Variants of a minibinder against an AsnC-type HTH protein

A leucine on one of the target's helices lay at the heart of this site, ringed by hydrophobic side chains of the starting binder. The target was an HTH asnC-type domain-containing protein from Lactobacillaceae, and the site comprised that helix and a neighbouring strand. The binder, 93 residues long, met it with its third and fourth helices and the loop between them. All structures and binding effects described here came from calculation, not from measurement.

Target sequence: MLDQTDTQILKELTKNCRIKINHLAQHVHLTAPAVTARIKRLEDTGIIKRYTIEVDTEKLGYDRQIFIRAAMKDAQQRAEYSALIKRYRNAIRHHYRVTGDMPYLIEGAFHSRAELNEFLLELGTVATYKVSDVIDQLI

Starting binder: GVYARGRRIYRRLRPQLQELARQIPNPKELLEQAKALFSKEPLFPKLKLAFEYNISMADKMTHKEVEEFLDYALKMLYEVTVAQSAREERERQ

Modelled complex:
Amino acid sequence: MLDQTDTQILKELTKNCRIKINHLAQHVHLTAPAVTARIKRLEDTGIIKRYTIEVDTEKLGYDRQIFIRAAMKDAQQRAEYSALIKRYRNAIRHHYRVTGDMPYLIEGAFHSRAELNEFLLELGTVATYKVSDVIDQLI
Amino acid sequence: GVYARGRRIYRRLRPQLQELARQIPNPKELLEQAKALFSKEPLFPKLKLAFEYNISMADKMTHKEVEEFLDYALKMLYEVTVAQSAREERERQ
Repeated sequence: MLDQTDTQILKELTKNCRIKINHLAQHVHLTAPAVTARIKRLEDTGIIKRYTIEVDTEKLGYDRQIFIRAAMKDAQQRAEYSALIKRYRNAIRHHYRVTGDMPYLIEGAFHSRAELNEFLLELGTVATYKVSDVIDQLI
Repeated sequence: GVYARGRRIYRRLRPQLQELARQIPNPKELLEQAKALFSKEPLFPKLKLAFEYNISMADKMTHKEVEEFLDYALKMLYEVTVAQSAREERERQ
């Protein structure tokens, strides 16, 4: 069960996961060893899943951030769809089942137009879909 | 066999697509003319959404990017044709 100190630790790490333990300890009014022990427990219990970075892919020359809503053409193609998603897992940031008439939502960041088109051509064999290109990230 | 129809389609379309690419420098016009060739094929509906997406983005594509898309589209048309032929063969038995 999380207490208020655990919640504040998570909040600070969300803002800056490279915060020094001593500075974090000052913010939450604990010793550095006590903060370290709490972080380890949060990691061990799976509340902290992993540490990652957010990359500005436009500055790296990758400009294909997209969302795709998809629906299976045929229920028998579910295995082919799942295998396709697995093959492209490096480009797919998140894959969700959502409410509505097109129940799959794919968030992807493709390294090239060629990679995106390979995915779309394959997806079209098993699903109908609608693509939305991300024009801007507002937050 | 199950590969013969796919090979015939690929061998017929590939040179036509190459000729279009040589003659049409504008990427959008190339995509539209190529779509017209692909649309004559019975299994084109499986590729249609990708063509529509790329036509909507054509003013942001280079000629080379269109050629790459068309190469992949032709390979996919071959693959879906082979899969269809295999299903038809199993159903006849």

The central leucine was target L121. Each variant was made from the working design, meaning the best one so far, and compared with it. All edits were to the binder.

Variant 1. L49N replaced a leucine in binder helix 3 that lay against T128 and Y129 of the target strand. Computed binding went up, and the edit entered the working design. N49 still touched Y129 and formed a hydrogen bond to its backbone, while binder K46 gained one to the backbone of target T125. The smaller side chain may have sat more easily against the strand, so the new bonds were not necessarily the cause.

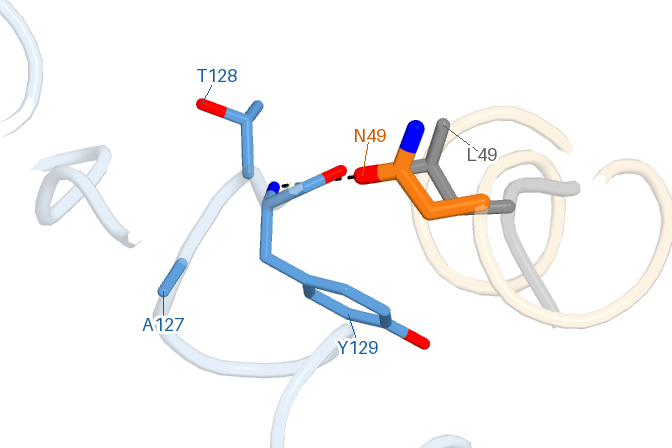
L49N beside target A127, T128 and Y129, with the old side chain in gray, the new one in orange and target residues in blue. Only one of the repeated predictions is pictured each time, with dashes for its possible hydrogen bonds; the description keeps to bonds found in a majority of the models.

Variant 2. Y53V shortened a helix 3 residue that covered target L116, L120, V131 and D133 and hydrogen-bonded to D133. The variant ranked far lower and was dropped. The model could no longer place the binder with confidence. Valine was probably too short to cover the hydrophobic patch between the target's helix and strand.

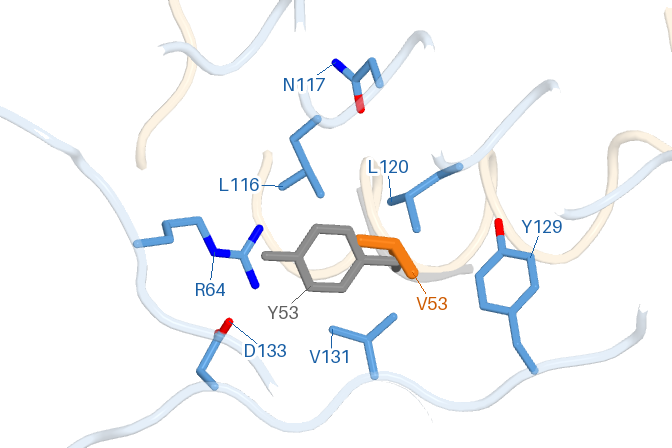
Y53V with the surrounding target residues, including L116, L120, V131 and D133.

Variant 3. E32L changed a helix 2 residue with no lasting target contact, and K60Y changed a loop residue whose backbone hydrogen-bonded to target R113. The calculation disfavored the pair, and neither was kept. L32 formed no steady contact either, and Y60 retained the backbone bond. The contacts did not explain the decline or show which edit caused it.

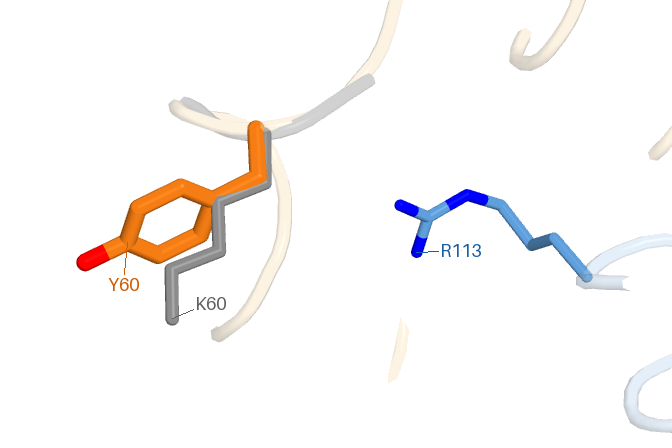
K60Y next to target R113.

Variant 4. P45E replaced a helix 3 proline that grazed target K73, while A73I enlarged a helix 4 alanine resting on target L121. By the model, this variant was much less likely to bind, and it was discarded. No reliable bound arrangement emerged. Isoleucine may have crowded L121, or losing the proline may have altered helix 3, but the two effects could not be separated.

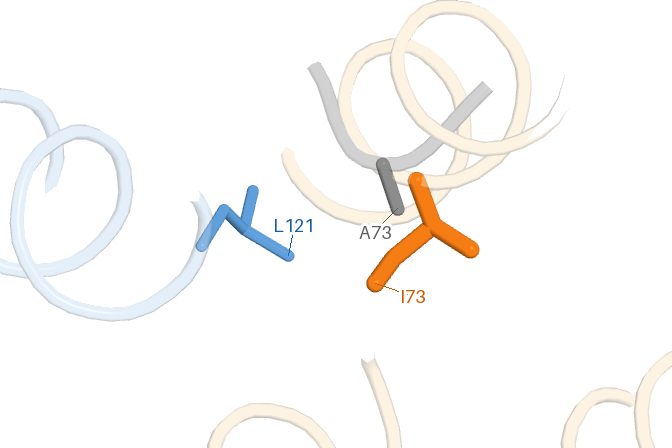
A73I facing target L121.

Variant 5. F38V altered a helix 2 residue without a steady target contact, and Y72L replaced a helix 4 tyrosine lying against target E118. The variant ranked higher, and both edits were carried forward. L72 still touched E118, and V38 made no lasting contact with the target. With the contacts so little changed, this comparison alone could credit neither edit.

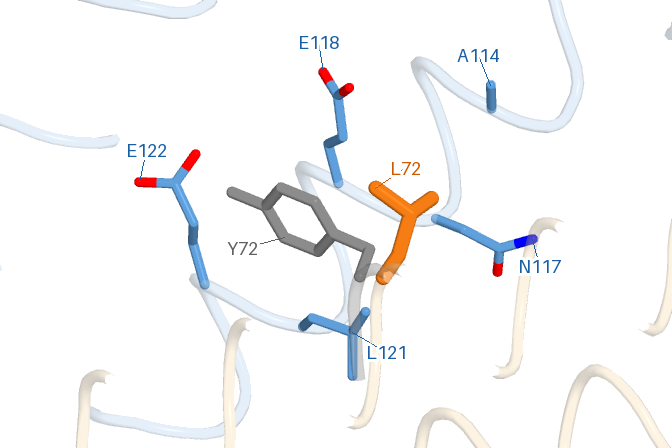
Y72L along the target helix, near A114, E118 and L121.

Variant 6. L72Y put tyrosine back in place of the leucine touching target E118, leaving binder V38 as it was. Computed binding went down, so L72 stayed. The tyrosine touched target A114 as well as E118 and hydrogen-bonded to E118, yet these added contacts brought no advantage. This isolated leucine as the preferred residue of the two, perhaps because the large ring was awkward to accommodate against the target helix.

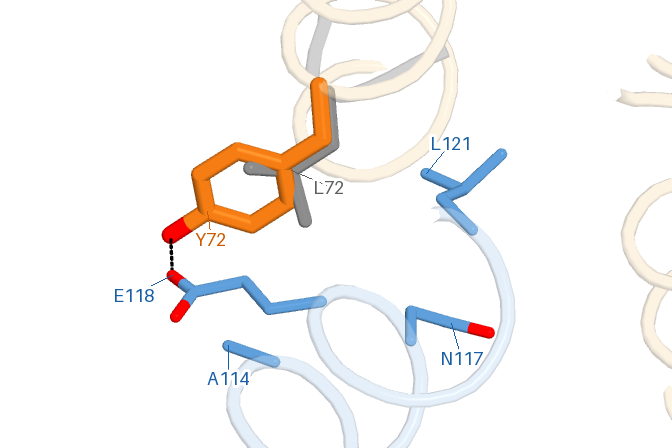
L72Y with target A114, N117, E118 and L121.

Variant 7. E79K reversed the charge of a helix 4 residue that had no regular contact with the target. The calculation favored the edit, and it joined the working design. K79 only brushed target E122. The likely reason was electrostatic: exchanging a negative charge for a positive one near a glutamate can help even without a settled salt bridge.

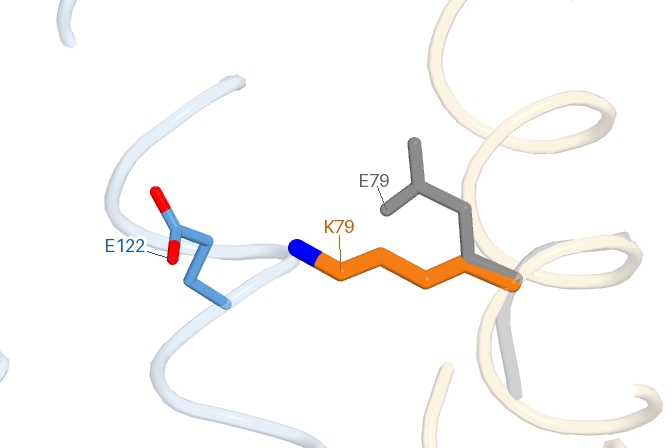
E79K near target E122.

Variant 8. A50I in helix 3 and A73Y in helix 4 enlarged alanines that rested on target L121, with the backbone of A50 also hydrogen-bonded to target Y129. Computed binding fell sharply, and the working design stood. I50 kept that bond and touched target N117, L120 and L121, while Y73 stayed on L121. Binder F69, however, lost L121, and binder K46 exchanged its bond to target T125 for one to target K73. The added bulk, from either edit or both, probably disturbed the fit around L121.

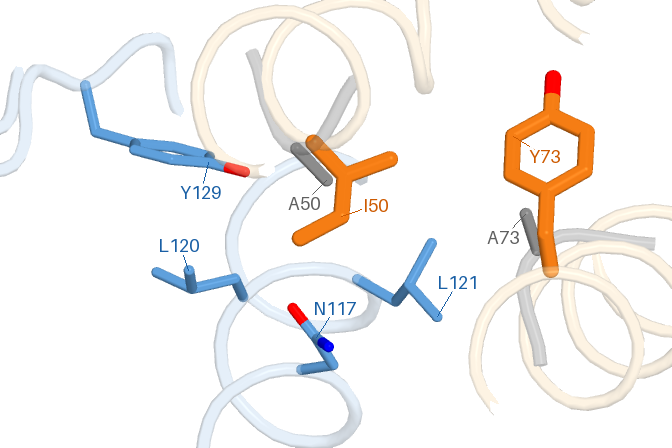
A50I and A73Y with target N117, L120, L121 and Y129.

Variant 9. Y53F removed the hydroxyl that bonded to target D133, and K60R replaced the loop lysine whose backbone bonded to target R113. The variant ranked about level with the working design and was not adopted. F53 still covered target L116, L120, V131 and D133, while R60 gave up the R113 bond and formed a salt bridge with D133. The ring seemed to matter more than its hydroxyl, although the new bridge could have masked a loss.

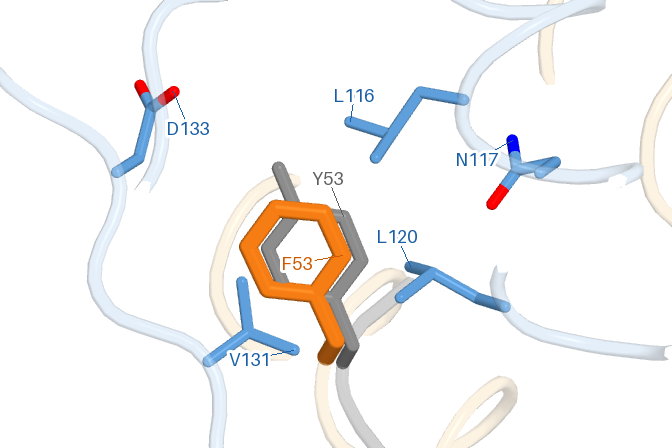
Y53F among target L116, L120, V131 and D133.

Variant 10. N49V replaced the asparagine that touched target Y129 and bonded to its backbone. Computed binding hardly moved, and N49 was retained. V49 touched Y129 without that bond. The hydrogen bonds from binder K46 to target T125 and from binder A50 to Y129 also disappeared, while binder L47 gained contact with target L121. Since valine did about as well, asparagine's earlier advantage may have come mostly from removing the bulkier leucine.

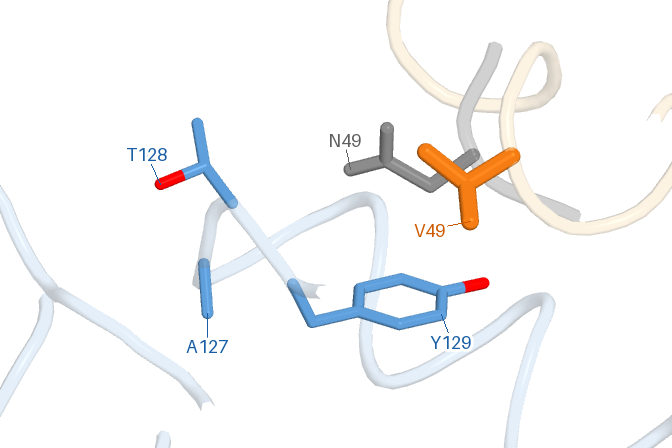
N49V beside target A127, T128 and Y129.

Variant 11. F69R put a charged side chain in place of a helix 4 phenylalanine that lay across target N117 and L121. The edit was strongly disfavored by the calculation and was set aside. R69 kept N117 but lost L121 and sat close to the positive target R113. Binder M61 and E65 no longer packed against R113, and binder L72 came away from target E118. Charge repulsion and lost hydrophobic cover probably both contributed.

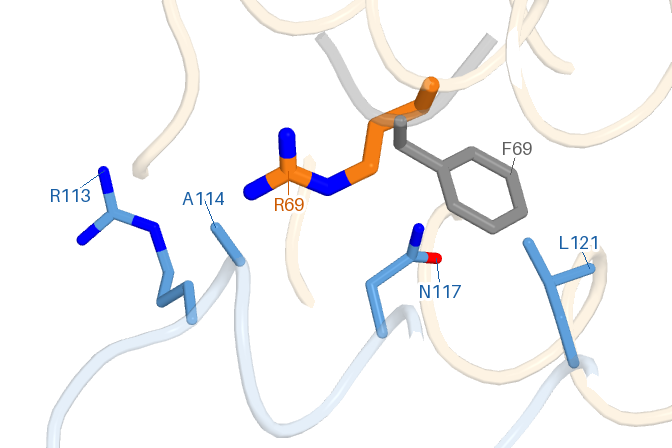
F69R with target R113, A114, N117 and L121.

Variant 12. K46Q changed the helix 3 lysine that touched target T125 and bonded to its backbone, and M76Q changed a helix 4 methionine spanning target L121, E122 and T125. By the model, the variant was about as likely to bind as the working design, which remained in place. Q46 touched T125 without the bond, and Q76 kept only L121. New contacts, from binder L47 to target L121 and binder L72 to target A114, may have offset these losses.

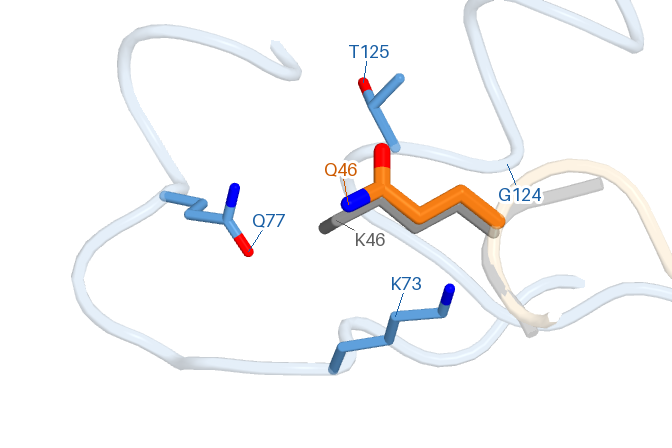
K46Q near target K73, Q77, G124 and T125.

Variant 13. M57T shortened a helix 3 methionine that leaned on target D133. The ranking was essentially unchanged, and the edit was not kept. T57 and binder N54 hydrogen-bonded to target R113, and binder Y53 to target R64, but binder E65 lost its salt bridge and packing with R113. One set of polar contacts had apparently been traded for another of similar worth.

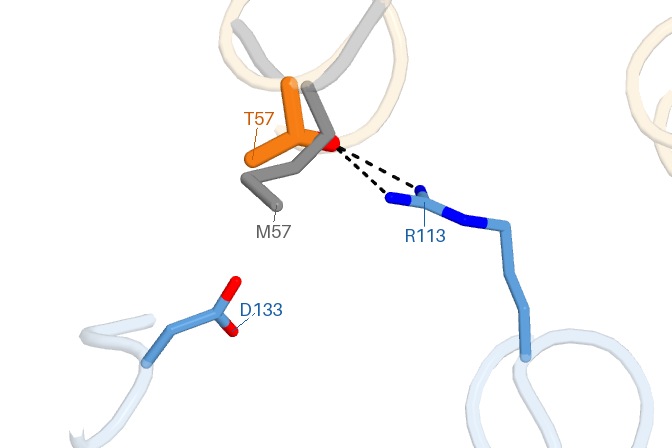
M57T with target R113 and D133.

Variant 14. N49E placed an acid where asparagine bonded to the backbone of target Y129, and Y53M replaced the ring covering target L116, L120, V131 and D133. The pair ranked far below the working design and went no further. The predicted complex was too uncertain for contacts to be read. Loss of the ring was a plausible cause, given Y53V, but the glutamate could also have contributed.

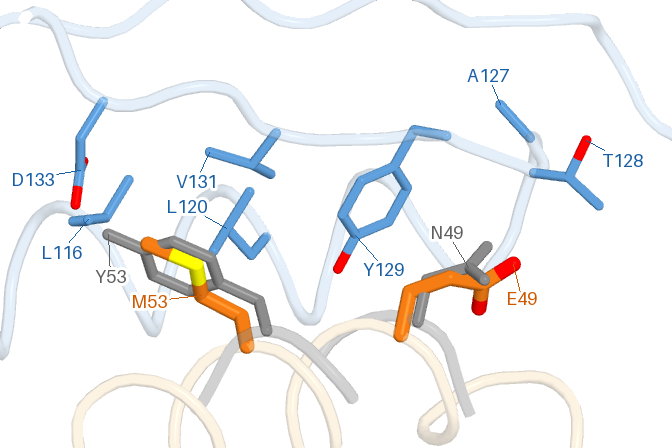
Y53M and N49E with target residues including L116, L120, Y129, V131 and D133.

Variant 15. K46M removed the charge of the lysine that lay on target T125 and bonded to its backbone. The calculation showed no clear preference, so K46 stayed. M46 preserved the contact with T125 but not the hydrogen bond, suggesting that the bond and the charge added little here.

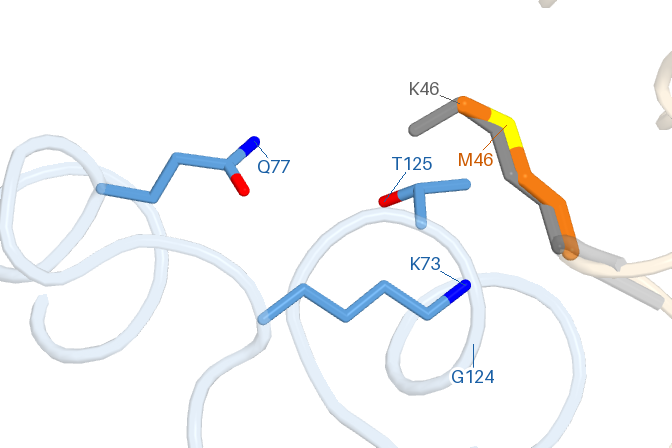
K46M near target K73, Q77, G124 and T125.

Variant 16. V80M lengthened a helix 4 valine that touched target T125. Computed binding held about steady, and the valine was retained. M80 touched the same threonine and gained no other partner. This edge of the interface seemed to have room for a longer side chain without rewarding it.

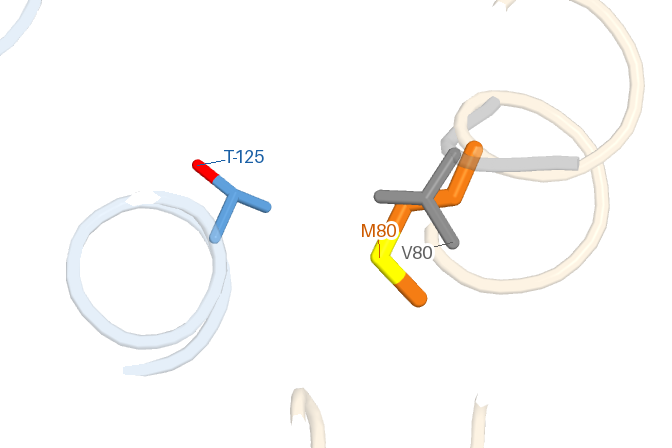
V80M beside target T125.

Variant 17. L72Q put a polar side chain in place of the leucine resting on target E118. The variant ranked about the same and was not taken up. Q72 hydrogen-bonded to the backbone of target A114 instead of packing against E118. With glutamine matching leucine and tyrosine trailing it, moderate size appeared to matter more here than hydrophobicity.

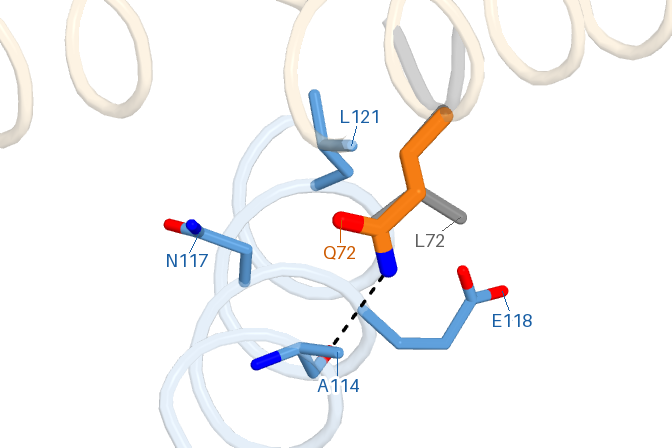
L72Q with target A114, N117, E118 and L121.

The best design overall was variant 7, which carried F38V, L49N, Y72L and E79K. It ranked far higher than the starting binder, and its interface was predicted with confidence.

Final binder: GVYARGRRIYRRLRPQLQELARQIPNPKELLEQAKALVSKEPLFPKLKNAFEYNISMADKMTHKEVEEFLDLALKMLYKVTVAQSAREERERQ

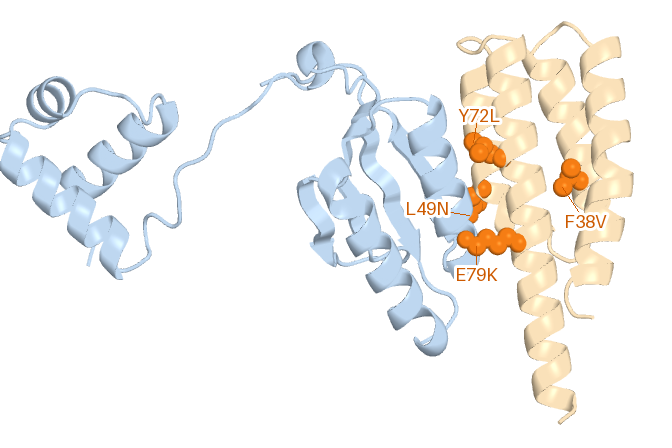
The whole final complex, with the target in pale blue, the binder in pale orange and the side chains that differ from the start as orange spheres.

For this target, the predictions favored an aromatic ring at binder position 53, over target L116, L120 and V131, and phenylalanine at binder position 69, over target N117 and L121. They also favored keeping alanines at binder positions 50 and 73 beside L121, although larger residues there were tried only in paired edits. Around that core, the preferred binder residues were a compact asparagine or valine at 49, a medium-sized leucine or glutamine at 72, and lysine rather than glutamate at 79, near target E122. Binder positions 46, 57, 76 and 80 tolerated the substitutions tried, and extra hydrogen bonds were a poor guide to rank. The changes to avoid, by these calculations, were removing the ring at 53, crowding target L121, and putting a positive charge at binder position 69 next to target R113.